Biochemist: This site mixes acidic, basic and hydrophobic side chains on strands flanked by helices. How does a nanobody cover the greasy parts without stranding the charges? The target is a nucleoid-associated protein from Halanaerobiaceae, possibly just one domain.

Target: MNNMDDIMGQIAVIKQRMNQLQEELKKTKVNGSDDDKIITVIVSGSGQVIDYEFDLKKIEIFDQEKLIKSLIEATNRGLTAARELEAKKKKEIVGTVDIPNIPGLF

Starting nanobody: QVQLVESGGGLVRTGGSLRLSCAASGSTFNNYRFKWYRQAPGLQREWIATIGILGGANYASSVEGRFTGSRENEETVYLYLNNLEPEDTAVYYCEVIVPDTGARYWGQGTQVTVSS

Folding the sequences together gives this model.
């Protein structure tokens, strides 16, 4: 029966595709917005905040606490979107091969 | 290093329209935030529009409703100038900001002249 050589070969393919994915994620953008859509954060697929965009027309009354709340909401949602995108893409890569669950592989 | 080329300026009559463009070049894809400014003779440079990475736009009150910014792609934006008045006569400048580094780049400007 094919054994460790087959498993290690599949693991090497997975690692190569994971490295390629990491470079692709750096170029991908996701975003998150607060409930009122006053603030949108742009985050790379690799989890780096790239920029913020404000809708100045929706800021009729400048309230520091509302602005802080919107910043936190938008930022956390953008970071969550990036983590979810990465997890989905990683699952798609692993799901195309039948590899045993090996702790520390990824 | 980013180089910017503005174009589309010219002479137009009051009530007329122009489309300005700003193209960034000189490197691989970057996340550019674009801003439009103008400077009339003897006055300070005035911010007029910001076009974000996702294409969302904000405007100074002096031009809101008449000017529209849009994003063509990662490297090119437009500014549509409508219902132009003689007071809109100025050199229009594009600025690119690379948000993660804070680097800022300016173009040479394009002249807009509005005659009566």

Structural biologist: All structures and binding effects here are predictions, not experimental findings. Numbering is sequential along each chain, without an antibody scheme. Initially, the binder's CDR2 lies against target strand residues E53 and F54. In CDR1, R33 forms a salt bridge with target D51, and N31 hydrogen-bonds to target K29. Framework E64 and E74 pair with target K57 and K29, respectively. Each trial is compared with the best design so far, the template.

Biochemist: What does the mutation G56W do in CDR2?

Structural biologist: The calculation strongly disfavors it. The glycine only grazes target E53, and with tryptophan no reliable binding pose emerges. This template may accommodate the large ring poorly.

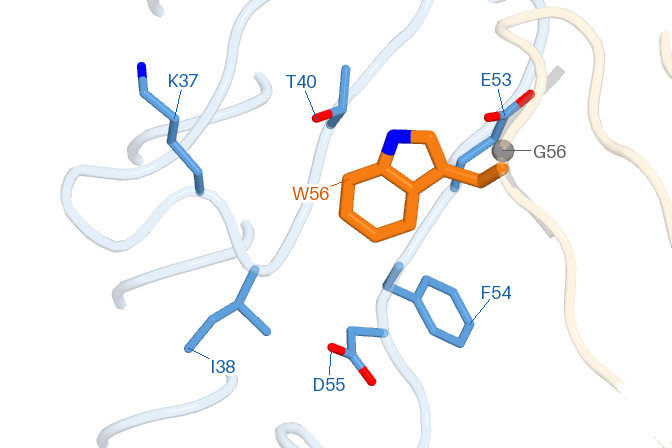
G56W near target E53, F54 and D55, with the old side chain gray, the new one orange and target residues blue. Each close-up shows one of several predicted models, with close polar atoms joined by dashes; the text counts only contacts that most of the models share.

Biochemist: And R33H/G55R, spanning CDR1 and CDR2?

Structural biologist: That pair is heavily disfavored, leaving the complex ill-defined. Histidine is shorter than arginine and mostly neutral, so it is a poor substitute in the salt bridge to target D51. Arginine also adds bulk where binder G55 skims target E53. Either could be responsible.

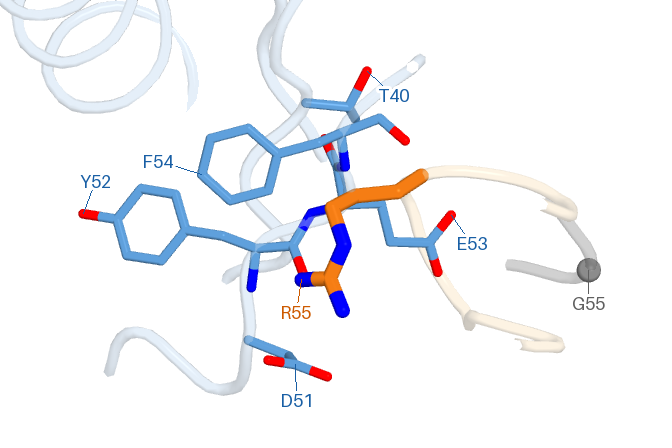
G55R laid onto the earlier design's pose, near target D51, Y52 and E53.

Biochemist: How does G55N/N58L fare, both in CDR2?

Structural biologist: It is strongly disfavored, and the placement becomes uncertain. Binder N58 hydrogen-bonds to the backbone of target F54 and L56, which a leucine side chain cannot do. The simultaneous loss of a glycine prevents blaming leucine alone.

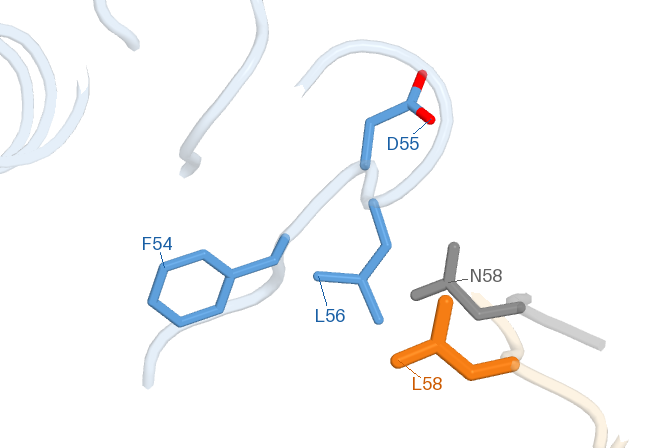
N58L near target F54, D55 and L56.

Biochemist: What about N31V/L54R, in CDR1 and CDR2?

Structural biologist: The calculation disfavors it by a wide margin and finds no convincing pose. Valine cannot keep binder N31's hydrogen bond to target K29. Arginine introduces charge where binder L54 rests against target N31, I42 and E53. Both are plausible costs.

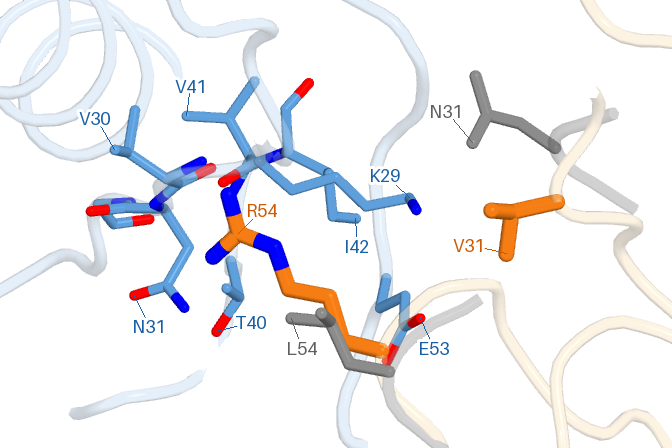
L54R and N31V laid onto the earlier design's pose, near target K29, N31, I42 and E53.

Biochemist: And A57V, in CDR2?

Structural biologist: It is favored, and joins the template. Neither alanine nor valine makes a lasting target contact, so the interface doesn't explain the gain. Valine's preference for extended backbone might steady this segment.

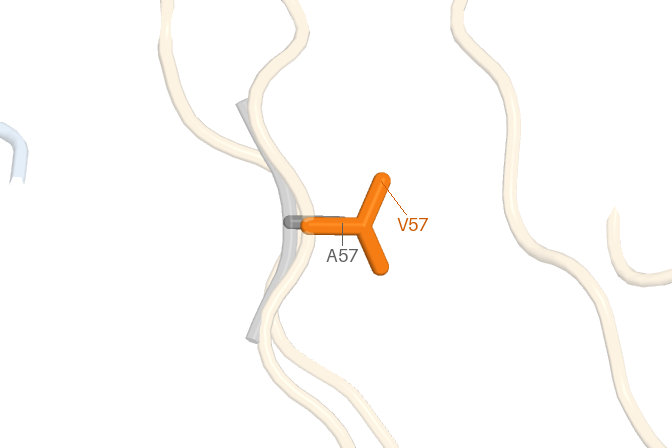
A57V, with no target residue close enough to be drawn.

Biochemist: What happens with P99A in CDR3?

Structural biologist: The calculation is essentially indifferent, so proline stays. Proline lies against target D51, while alanine touches both D51 and I50. The ring seems dispensable.

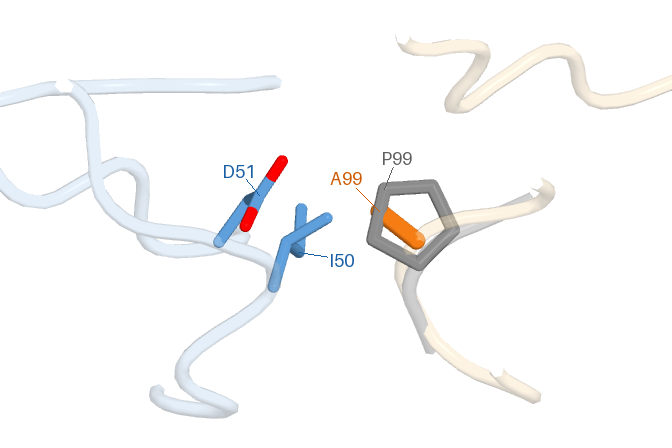
P99A near target I50 and D51.

Biochemist: What about G56D in CDR2?

Structural biologist: Aspartate is strongly disfavored, with no dependable pose. The glycine lightly touches target E53, so repulsion between two carboxylates is a reasonable guess, though the loop may also miss glycine's flexibility.

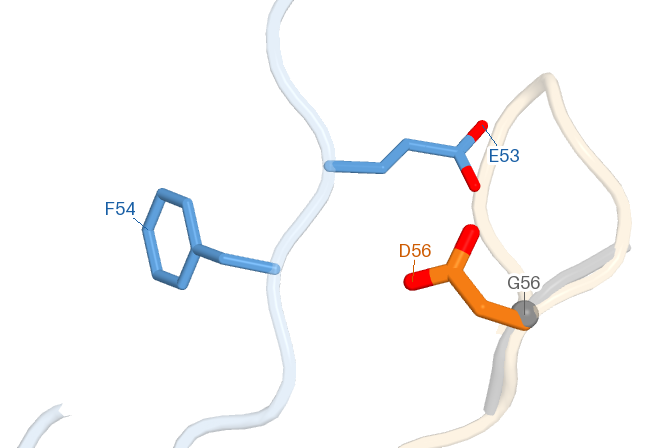
G56D laid onto the earlier design's pose, near target E53 and F54.

Biochemist: And G55N/N58A, in the same loop?

Structural biologist: This pair is sharply disfavored and has no settled placement. Alanine removes the amide that bonds to the target backbone and offers less surface to target L56. G55N is shared with the earlier pair, so its part remains unresolved.

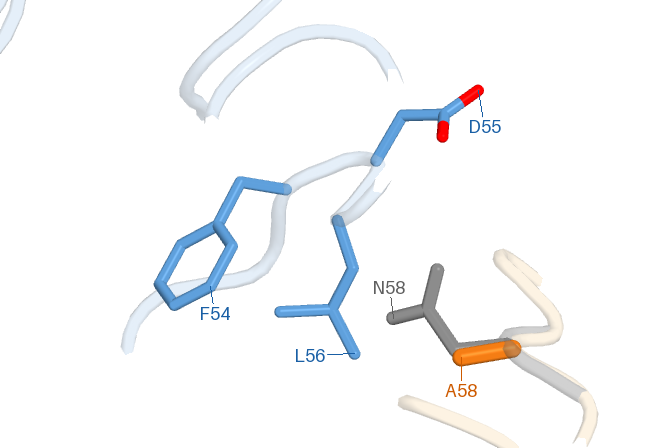
N58A laid onto the earlier design's pose, near target F54, D55 and L56.

Biochemist: How does G52R do, earlier in CDR2?

Structural biologist: The calculation disfavors it. Binder G52 just brushes target E53, and although arginine could in principle pair with that acid, no trustworthy pose results.

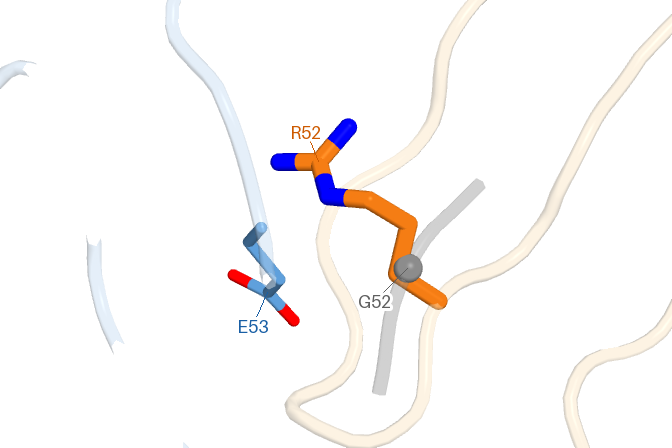
G52R near target E53.

Biochemist: And the opposite charge, G52E?

Structural biologist: It is strongly disfavored, again without a clear pose. Proximity to target E53 could add repulsion, but charge alone cannot explain losses with both signs.

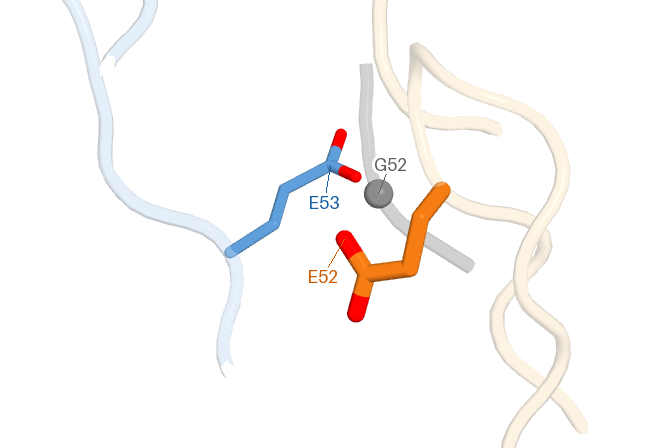
G52E near target E53.

Biochemist: What about the uncharged G52L?

Structural biologist: Leucine is also heavily disfavored, leaving the placement unresolved. With basic, acidic and hydrophobic replacements all losing, I infer that this position needs glycine's small size or backbone freedom.

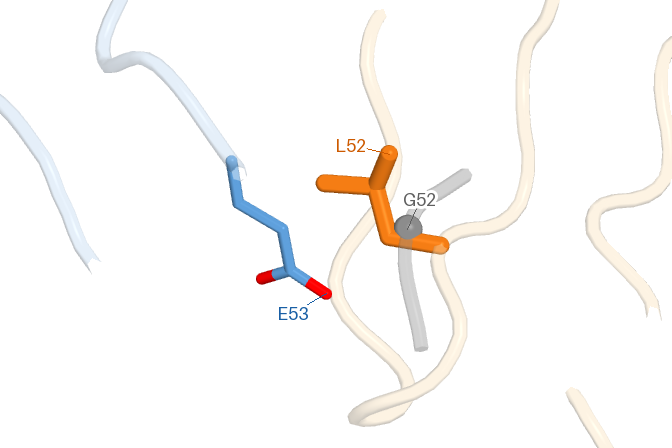
G52L near target E53.

Biochemist: What does D100E do in CDR3?

Structural biologist: This mutation is favored by the calculation and is carried forward. Aspartate hardly reaches target Q48 and I50, whereas glutamate packs against I50. The extra methylene probably supplies reach while preserving the charge.

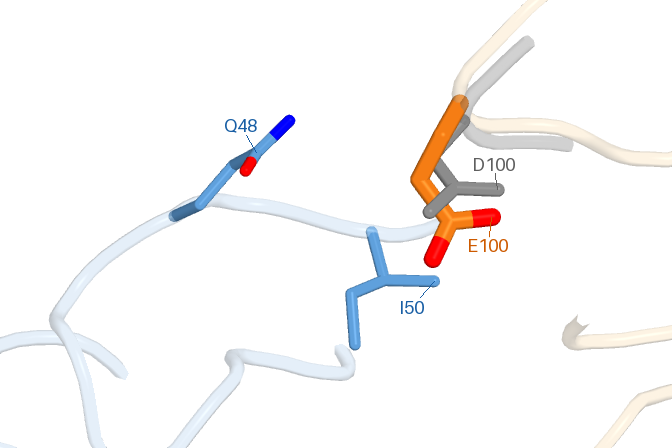
D100E near target Q48 and I50.

Biochemist: And I53H in CDR2?

Structural biologist: Histidine is strongly disfavored. Isoleucine packs against target K29 and D51. Histidine hydrogen-bonds to both, touches target I42 and D51, and keeps the backbone bond to target E53. However, binder L54 and G56 lose their backbone bonds to E53, L54 stops packing there, and binder R71 approaches the like-charged target K29. The new bonds apparently don't repay that disruption.

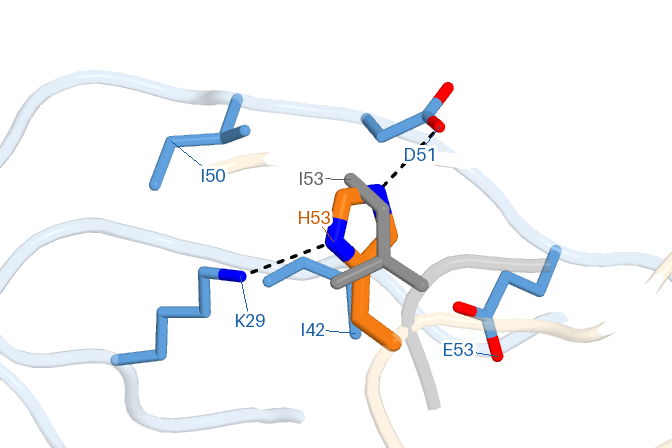
I53H near target K29, I42, D51 and E53.

Biochemist: What about E100M in CDR3?

Structural biologist: The calculation strongly disfavors it. Methionine might seem suited to replace glutamate against target I50, yet no credible pose remains. The carboxylate may matter, although the contacts don't show why.

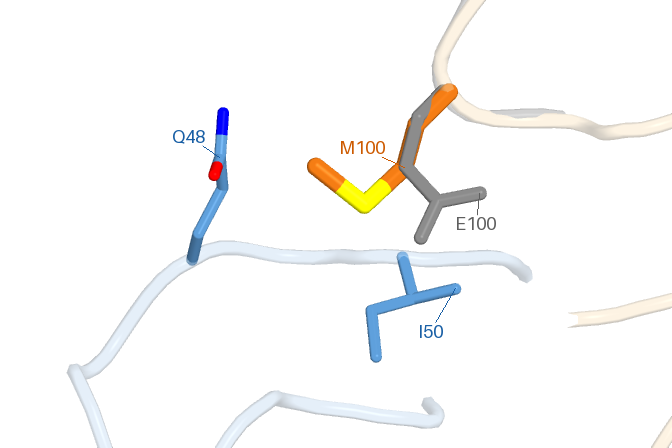
E100M near target Q48 and I50.

Biochemist: And N58P in CDR2?

Structural biologist: Proline is disfavored by a large margin, and the pose becomes unreliable. It removes the amide that bonds to target F54 and L56, but also constrains the binder's backbone. Every replacement tried here lacks that amide, which suggests its importance without proving it.

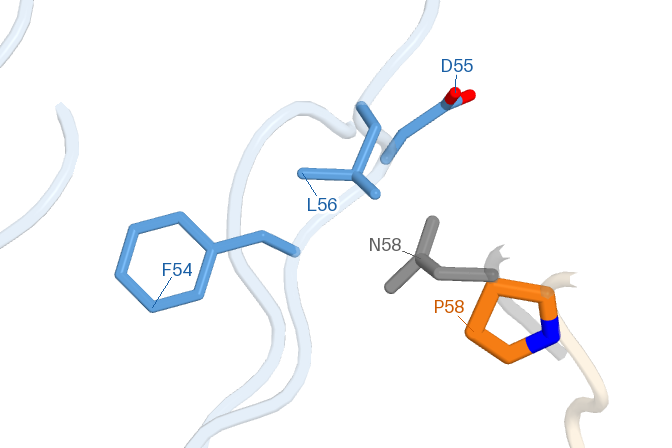
N58P near target F54, D55 and L56.

Biochemist: How does I53L/G56W fare in CDR2?

Structural biologist: The pair is favored and becomes part of the template. Leucine keeps isoleucine's packing on target D51 and backbone bond to target E53, but loses contact with target K29. In this template, binder G56 has a backbone bond to E53. Tryptophan instead lies against target E53 and D55 and hydrogen-bonds to the backbone of target F54.

G56W alone was strongly disfavored in the starting design, so context evidently matters. Leucine may let the loop accommodate the ring, but A57V and D100E are now present too, and no variant isolates I53L.

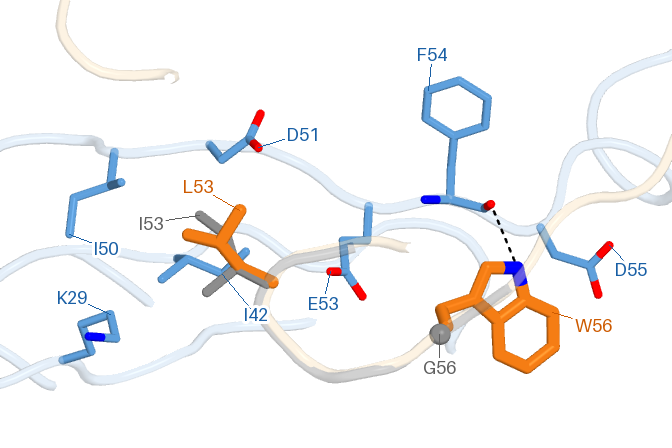
I53L and G56W near target D51, E53, F54 and D55.

Biochemist: What about R33K in CDR1?

Structural biologist: Lysine is disfavored by the calculation, so arginine stays. The salt bridge to target D51 survives, but binder L53 shifts its packing from D51 to target I42. Arginine's broad guanidinium group may hold this region in a better arrangement.

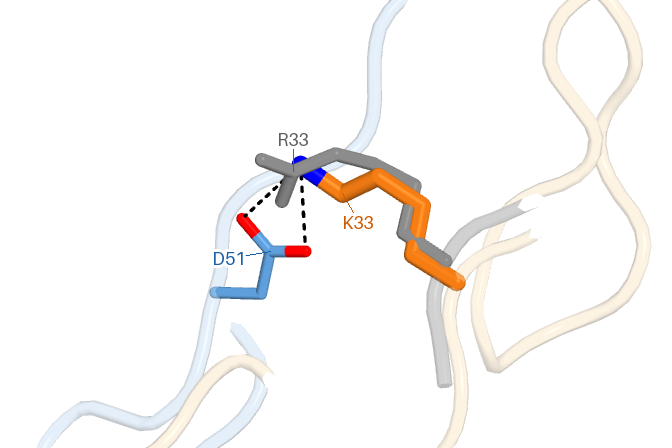
R33K near target D51.

Biochemist: Which design comes out best overall?

Structural biologist: The one carrying I53L/G56W/A57V/D100E. The calculation strongly favors it over the start, though its predicted interface is only moderately confident.

Final nanobody: QVQLVESGGGLVRTGGSLRLSCAASGSTFNNYRFKWYRQAPGLQREWIATIGLLGWVNYASSVEGRFTGSRENEETVYLYLNNLEPEDTAVYYCEVIVPETGARYWGQGTQVTVSS

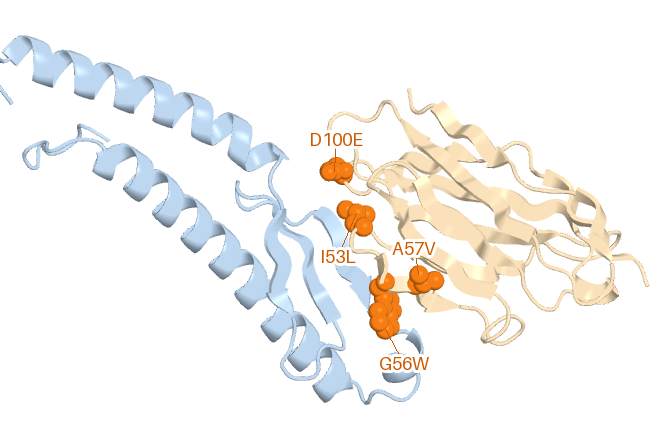
The whole final complex, with the target pale blue, the binder pale orange and side chains that differ from the start as orange spheres.

Biochemist: So what does this target want from a binder?

Structural biologist: The predictions favor a CDR2 fitted closely to the target's strand. Binder L53 and L54 combine hydrophobic packing with backbone bonds to target E53, while N58 offers an amide to the backbone of target F54 and L56. Tryptophan suits binder position 56, but was favored only alongside L53, V57 and E100. Glycine is preferred at binder position 52 and is the cautious choice at 55, which was only changed in pairs.

Around that loop, the predictions favor arginine at binder position 33 for target D51, and glutamate at 100 against target I50, while 99 accepts proline or alanine. Binder N31 and E64 keep polar links to target K29 and K57, respectively, and binder F29 and W47 cover target K26 and L56, though their individual contributions are untested.

The changes to avoid, by these predictions, are bulk at binder position 52, histidine at 53, aspartate at 56, proline at 58 and methionine at 100. New side-chain hydrogen bonds appear to be a poor trade if they cost the backbone pairing with target E53.